Side-chain replacements in a minibinder for a Vibrio protein

The target was a pyridoxamine 5'-phosphate oxidase N-terminal domain-containing protein from Vibrio: MSYREEQLERLPARIQAFIEQFSTAQLSTVDDKGIPLASYGPFVRQGNDFIMLLSTVSKHARNLQCHPKASLMLVEPEDKARHLFARERLVIDCDVVHIDKAHQEAASLKLQMKATFGDIVEKLCGMKDFSFYRFVPKSGNYVKGFGQAFRLDRHMQQAIHLTEGHTEETLA

The starting design was a minibinder of 75 residues: FDEEDEEDEEDEEEEAEEERRAAKKFKKDLKTFLANSASGSTEDLKLLLEVLSNELGHNALIQKYLQKQYKRLSR

A model of the two together, with the target as the first chain:
């Protein structure tokens, strides 16, 4: 196995280790006119999915009702960056699923979210307007430094292109 | 009269109505929650209002209502 192949095999673990440095993700949604909104939210993970607890009447949740797609970003904090033009970052393009409060999944997610963020989660879930949203990765980009930029598939692994053909791309 | 201008006005009125509807629903939900919440400390309730303001503060009607409730807890 070549040195390059060995580095690519370690890429999924590097990405997961990067994600584990964060408890919030920056969120980009669009309204029904295509106008973007930047926001953020605390998250927990289920596999490759990101789970957020959002108000259903908030602007970013209303955007998701119209267009259930979002971009998530995790970016190296400025005070840890070697250079502000070269911050390590992960951008994930997601389909978004609103989770019904009556579904048993919601109770499990509340316990997981509360374990991470504490009793505030219990209070928010006690309000009718708060629901969980599942962000399902479809594609992404991970940049660690100069010359280390990776296009990711829906499994958050590097997309592969063959010389005379194409690996089936699950990215949109 | 430009149809583009009429569409923009209709969209703005629709957005404003959505914000009013969201505020009415939110105020009712928060009032119900606070009426049933005997176990919260003042500090816990202040944190809740801060979190709600962060999530919903783009809505001017909601933000104004939350500021009023926060002042009540601070005095």
């Amino acid at each position: 196995m070549s040195y390059r192949e060995e580095q690519l095999e370690r890429l999924p673990a590097r990405i997961q280790a990067f994600i584990e440095q964060f408890s919030t993700a920056q969120l980009s949604t669009v309204d029904d006119k295509g106008i973007p909104l930047a926001s953020y939210g605390p998250f927990v993970r289920q596999g490759n999915d990101f789970i957020m607890l959002l108000s259903t009447v908030s602007k970013h949740a209303r955007n998701l009702q119209c267009h259930p797609k979002a971009s998530l970003m995790l970016v190296e904090p400025e005070d840890k960056a070697r250079h502000l033009f070269a911050r390590e970052r992960l951008v994930i393009d997601c389909d978004v699923v609103h989770i019904d409060k009556a579904h048993q999944e919601a109770a499990s997610l509340k316990l997981q979210m509360k374990a991470t963020f504490g009793d505030i989660v219990e209070k928010l879930c006690g309000m009718k307007d708060f629901s969980f949203y599942r962000f399902v990765p479809k594609s992404g980009n991970y940049v660690k430094g100069f010359g280390q930029a990776f296009r990711l598939d829906r499994h958050m692994q590097q997309a592969i292109h063959l010389t005379e053909g194409h690996t089936e791309e699950t990215l949109a | 009269f430009d149809e583009e201008d009429e569409e923009d006005e209709e969209d703005e009125e629709e957005e404003a109505e959505e914000e009013r509807r969201a505020a009415k629903k939110f105020k009712k939900d928060l009032k119900t929650f606070l009426a049933n919440s005997a176990s919260g400390s003042t500090e816990d309730l202040k944190l809740l209002l801060e979190v709600l303001s962060n999530e919903l503060g783009h809505n001017a009607l909601i933000q104004k209502y939350l500021q009023k409730q926060y002042k009540r807890l601070s005095r």

The site combined a hydrophobic stretch of the target (I120, L124, M127, F130), a more polar segment from S55 to R62, and outlying residues including Y40. Binding was never measured; all structures and outcomes were computed predictions. Each candidate was compared with its parent, the best design so far, and residues not assigned to the target are the binder's.

The first candidate was D29Y/L52V/E55M/L56A. D29 had touched target M127 and K128, L52 target M127 and F130, and L56 target S55, V57 and S58, while E55 had hydrogen-bonded to target S55, S58 and H60. The prediction was a loss in affinity relative to the parent. No reliable pose emerged. Methionine cannot reproduce glutamate's hydrogen bonds, although any of the replacements could have contributed.

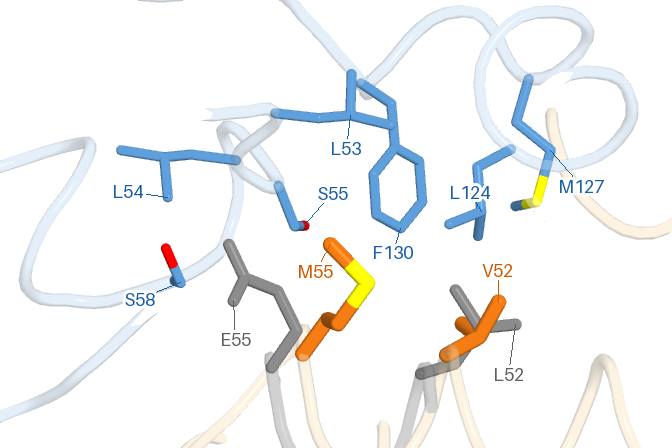
E55M and L52V near target S55, S58 and F130, with old side chains gray, new ones orange and target residues blue. The close-ups each come from a single predicted structure, whose polar contacts are dashed; the text goes by what most predictions agree on, which may be fewer bonds.

In E19K/F26V/L48Y/H58N, E19 had grazed target R62, F26 had rested on target M127, L48 on target I120, and H58 on target S58 and K59. The set was likely a setback. Y48 reached further across the target, but V26 and N58 made only glancing contacts, K19 made no steady one, and L30 and F33 left target M127. These losses probably outweighed the added packing.

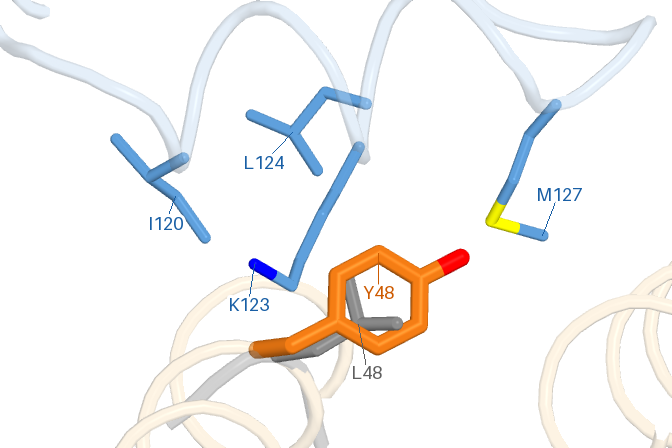
L48Y beside target I120, K123, L124 and M127.

L48F alone changed that same leucine against target I120. Of the two designs, the better predicted binder was the variant, which became the parent. F48 covered target I120, K123, L124 and M127. A broad, nonpolar ring apparently suited this surface, even though L52 lost touch with target M127.

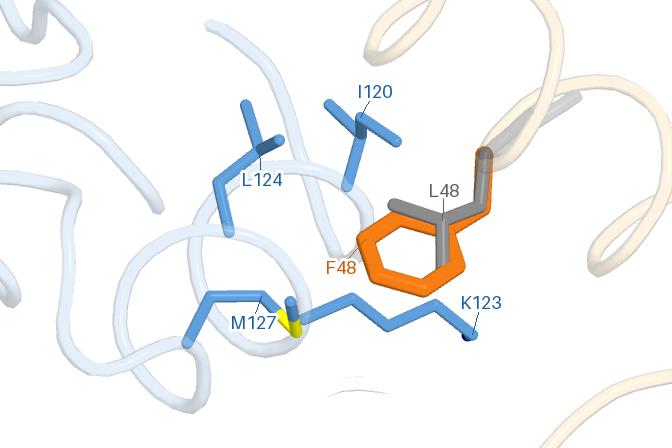
L48F beside target I120, K123, L124 and M127.

L52P replaced the second-helix leucine lying on target F130. Modelled affinity fell far below the parent's, and the binder could not be placed with confidence. Proline lacks a backbone amide hydrogen and has little reach, so it probably disturbed the helix as well as the packing.

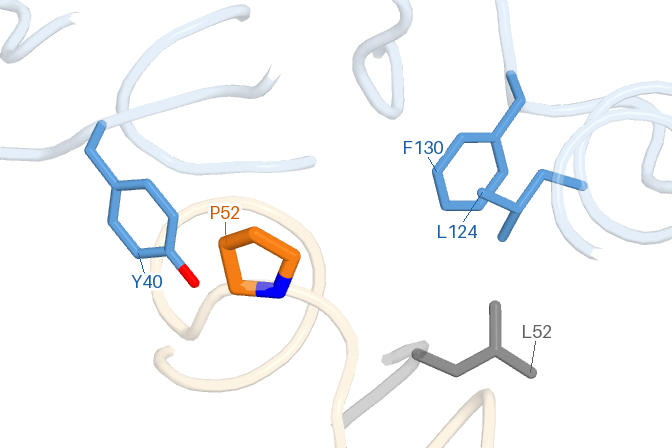
L52P, overlaid on the parent's pose, near target Y40, L124 and F130.

L30F/F48L/L52D/L56R changed L30 on target M127, F48 on the neighbouring hydrophobic surface, L52 on target F130 and L56 along target S55 to S58. It was predicted to be a severe setback, with no dependable pose. Besides giving up the ring at 48, it put charges at two nonpolar contacts, where shedding water would presumably be costly.

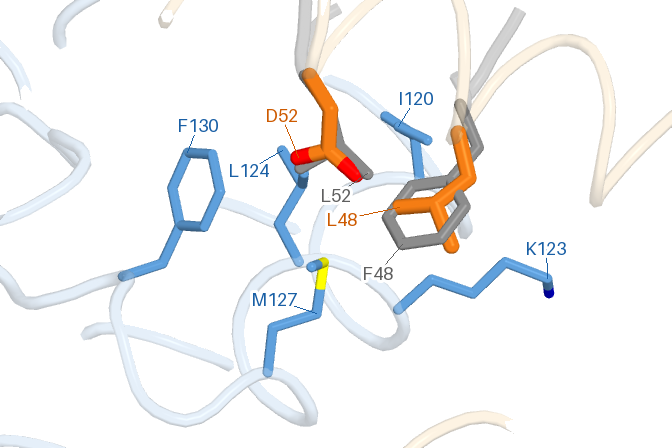
F48L and L52D near target I120, L124, M127 and F130.

F33S/F48M/L52N/E55K altered F33, which lay on target K123, G126 and M127, together with the packing residues F48 and L52 and the hydrogen-bonding E55. The parent was by far the better predicted binder. The variant's placement was uncertain, plausibly because it lost hydrophobic bulk and because lysine cannot accept hydrogen bonds as glutamate does.

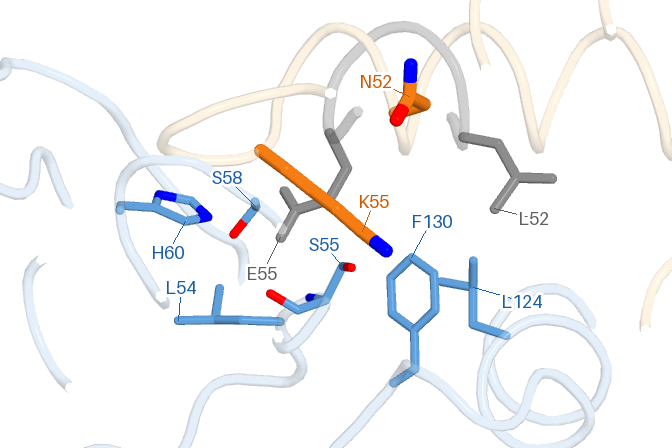
E55K and L52N, overlaid on the parent's pose, near target S55, S58, H60 and F130.

E18L/L56F exchanged a glutamate paired with target R62 and the loop leucine on target S55, V57 and S58. The binder showed a computed gain in affinity, and both replacements were carried forward. L18 packed against target R62 and F56 kept the leucine's partners, while E15 and E14 gained salt bridges to target K59 and K33, respectively. Fuller nonpolar coverage may have helped, but neither replacement was tested alone.

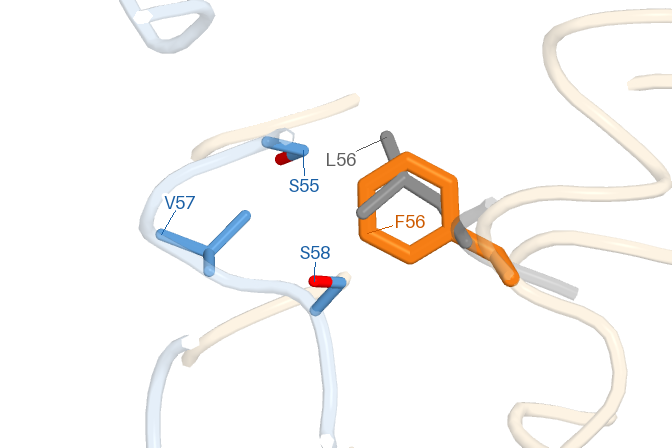
L56F beside target S55, V57 and S58.

S37N changed a loop serine with no steady target contact. It was likely a wash, and the parent was retained. The asparagine found no partner either, which probably explained the indifference.

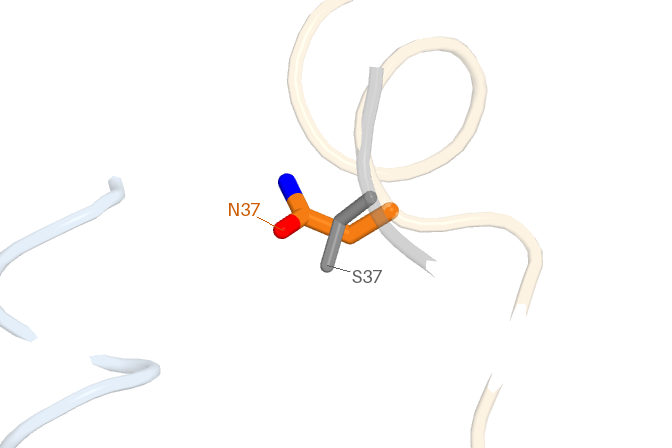
S37N, with no target residue close enough to draw.

In D11R/E15K/F33S/L52F, D11 had formed a salt bridge with target K33 and E15 with target K59 and R62, while F33 and L52 lay on the hydrophobic stretch. The predictions strongly preferred the parent. F52 touched target L124, M127 and F130, but S33 scarcely reached target M127, the salt bridges vanished, and K15 sat near target K59. Reversing charges opposite basic residues was a plausible cause.

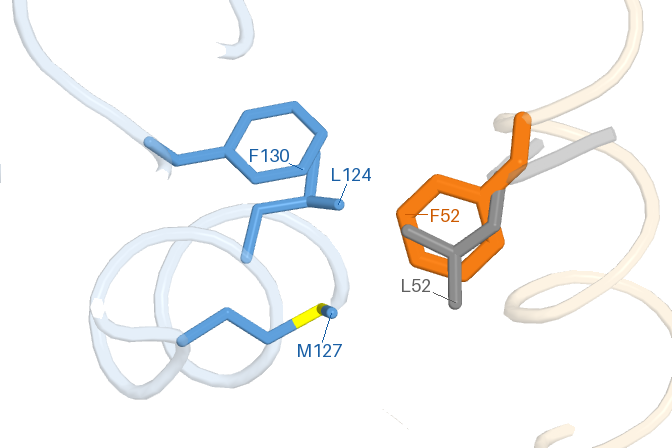
L52F beside target L124, M127 and F130.

A22I/F33V/G40S/L47Y replaced A22 on target V57, F33 on target K123, G126 and M127, and G40 and L47, which had no steady partners. Predicted affinity rose, making this candidate the parent. I22 extended to target R62, S40 hydrogen-bonded to target K123, and Y47 packed on target I120. Together these seemed to outweigh the smaller footprint of V33, which kept only target M127.

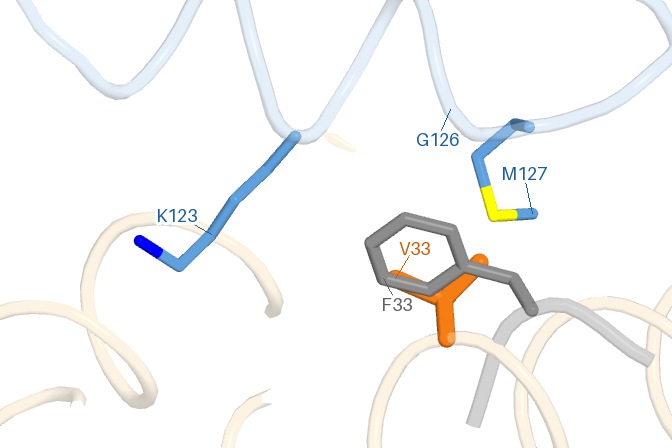
F33V near target K123, G126 and M127.

Y47L/V51A shortened Y47, on target I120, and V51, on target I120 and L124. In the prediction it made little difference, and the parent stood. Both new residues only brushed the target and F48 left target I120, while L52 gained target L124. That gain may have compensated, or the contacts given up may have been dispensable.

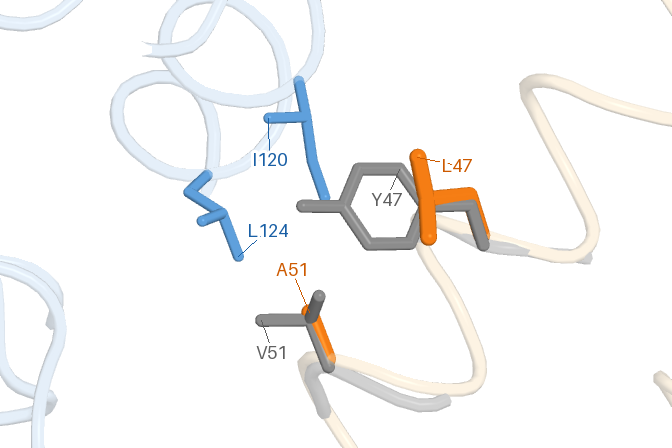
V51A and Y47L near target I120 and L124.

E14K/Y47L/N54F/H58D changed E14, by then without a steady partner, Y47 on target I120, N54 on target Y40, and H58 on target L37 and K59. The parent was expected to bind much better. K14 and F54 had no lasting contacts, L47 and D58 made only marginal ones, and I22 and F56 lost target R62 and S58, respectively. Since Y47L had been tolerated in the previous candidate, suspicion fell on the other replacements.

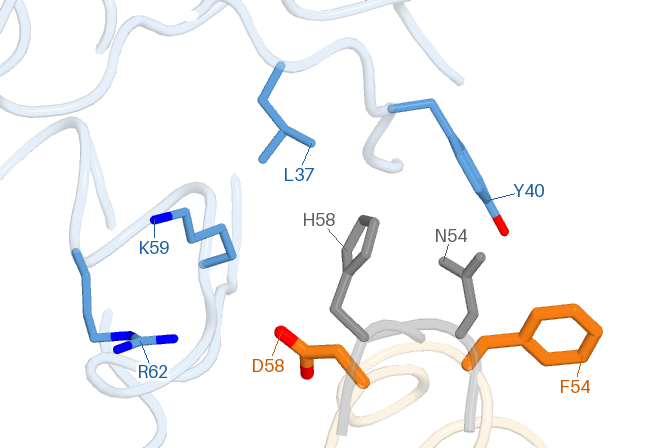
H58D and N54F near target L37, Y40, K59 and R62.

L30N/F48I/L52H/E55Q replaced L30, F48 and L52, all on the hydrophobic stretch, and E55, still bonded to target S55, S58 and H60. A large loss in affinity was predicted, and no convincing pose was found. Polar groups at 30 and 52 probably suited target M127 and F130 poorly, though the effects of I48 and Q55 could not be separated from theirs.

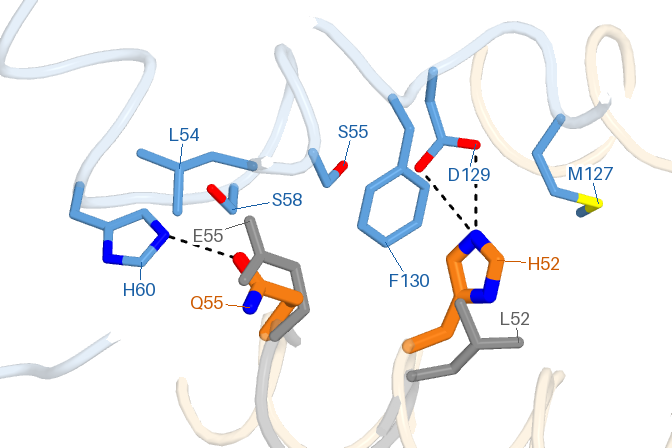
E55Q and L52H near target S55, S58, H60 and F130.

In K25Y/F26M/S37Y/F48M, K25 had paired with target D129, F26 had packed on target M127, S37 had grazed target K123, and F48 had spanned target I120 to M127. This was likely a step backward. Y25 traded the salt bridge for a hydrogen bond, M26 kept its partner, Y37 packed on target K123, and M48 lost target L124. Exchanging rigid rings for flexible methionines may have cost more than the tyrosines supplied.

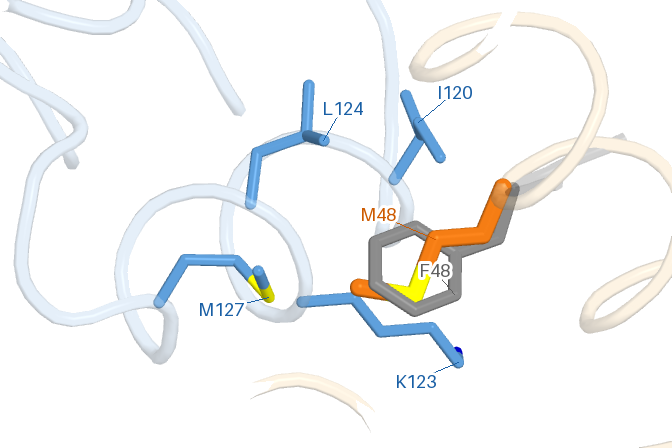
F48M beside target I120, K123, L124 and M127.

A35E changed a first-helix alanine that made no steady contact with the target. Neither design was the clearly better predicted binder, so the parent remained. The glutamate also stayed clear of the target, where its charge presumably mattered little.

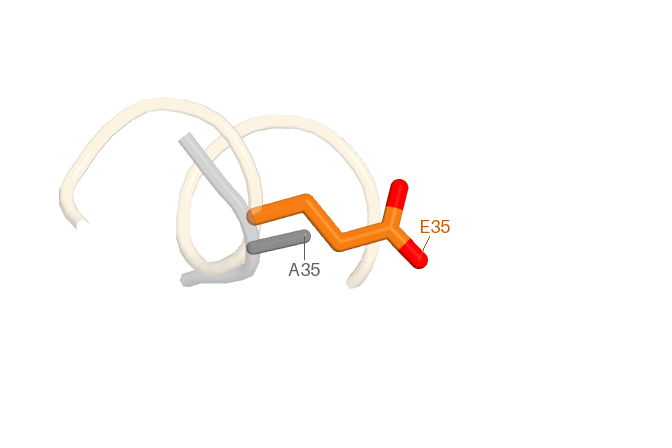
A35E, with no target residue near enough to show.

N54V replaced the asparagine resting on target Y40. Computed affinity was about level with the parent's, and the replacement was not kept. Valine preserved the contact, unlike the earlier phenylalanine, suggesting that modest size mattered more here than polarity.

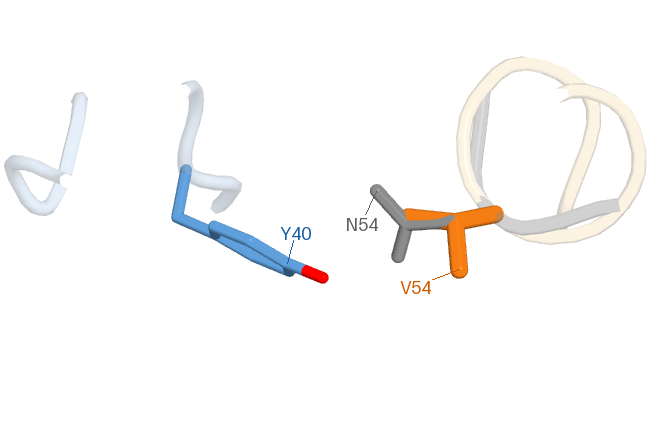
N54V beside target Y40.

The best design overall carried E18L/A22I/F33V/G40S/L47Y/L48F/L56F and was predicted to bind far better than the start, with a confidently modelled interface. Its sequence was: FDEEDEEDEEDEEEEAELERRIAKKFKKDLKTVLANSASSSTEDLKYFLEVLSNEFGHNALIQKYLQKQYKRLSR

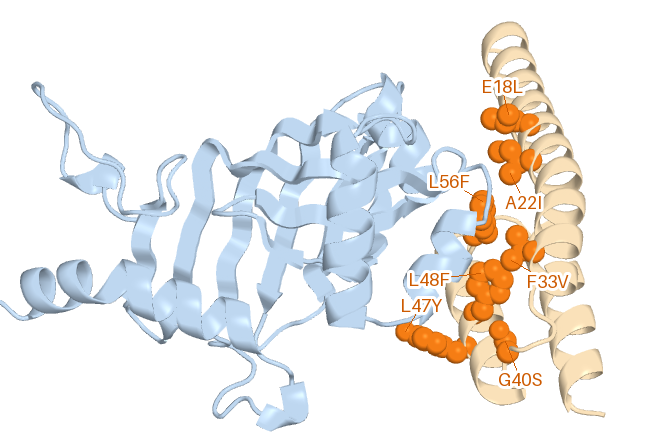
The final complex, with the target pale blue, the binder pale orange and side chains differing from the start as orange spheres.

The predictions favored nonpolar coverage of target I120, L124, M127 and F130, with phenylalanine at binder position 48, the only gain traced to a single replacement, supported by F26, L30 and L52. Along the polar segment they favored keeping E55 to bond with target S55, S58 and H60, and H58 against target K59, with hydrophobic side chains at 18, 22 and 56 over target V57 and R62. Acidic residues facing target K33 and R62, and K25 facing target D129, completed the arrangement, although these preferences came from combined replacements. Positions 35, 37, 47, 51 and 54 tolerated some change. The predictions disfavored proline at 52 and, less certainly, polar residues at 30 or 52, removal of E55, bulk at 54, and positive charges opposite the target's basic residues.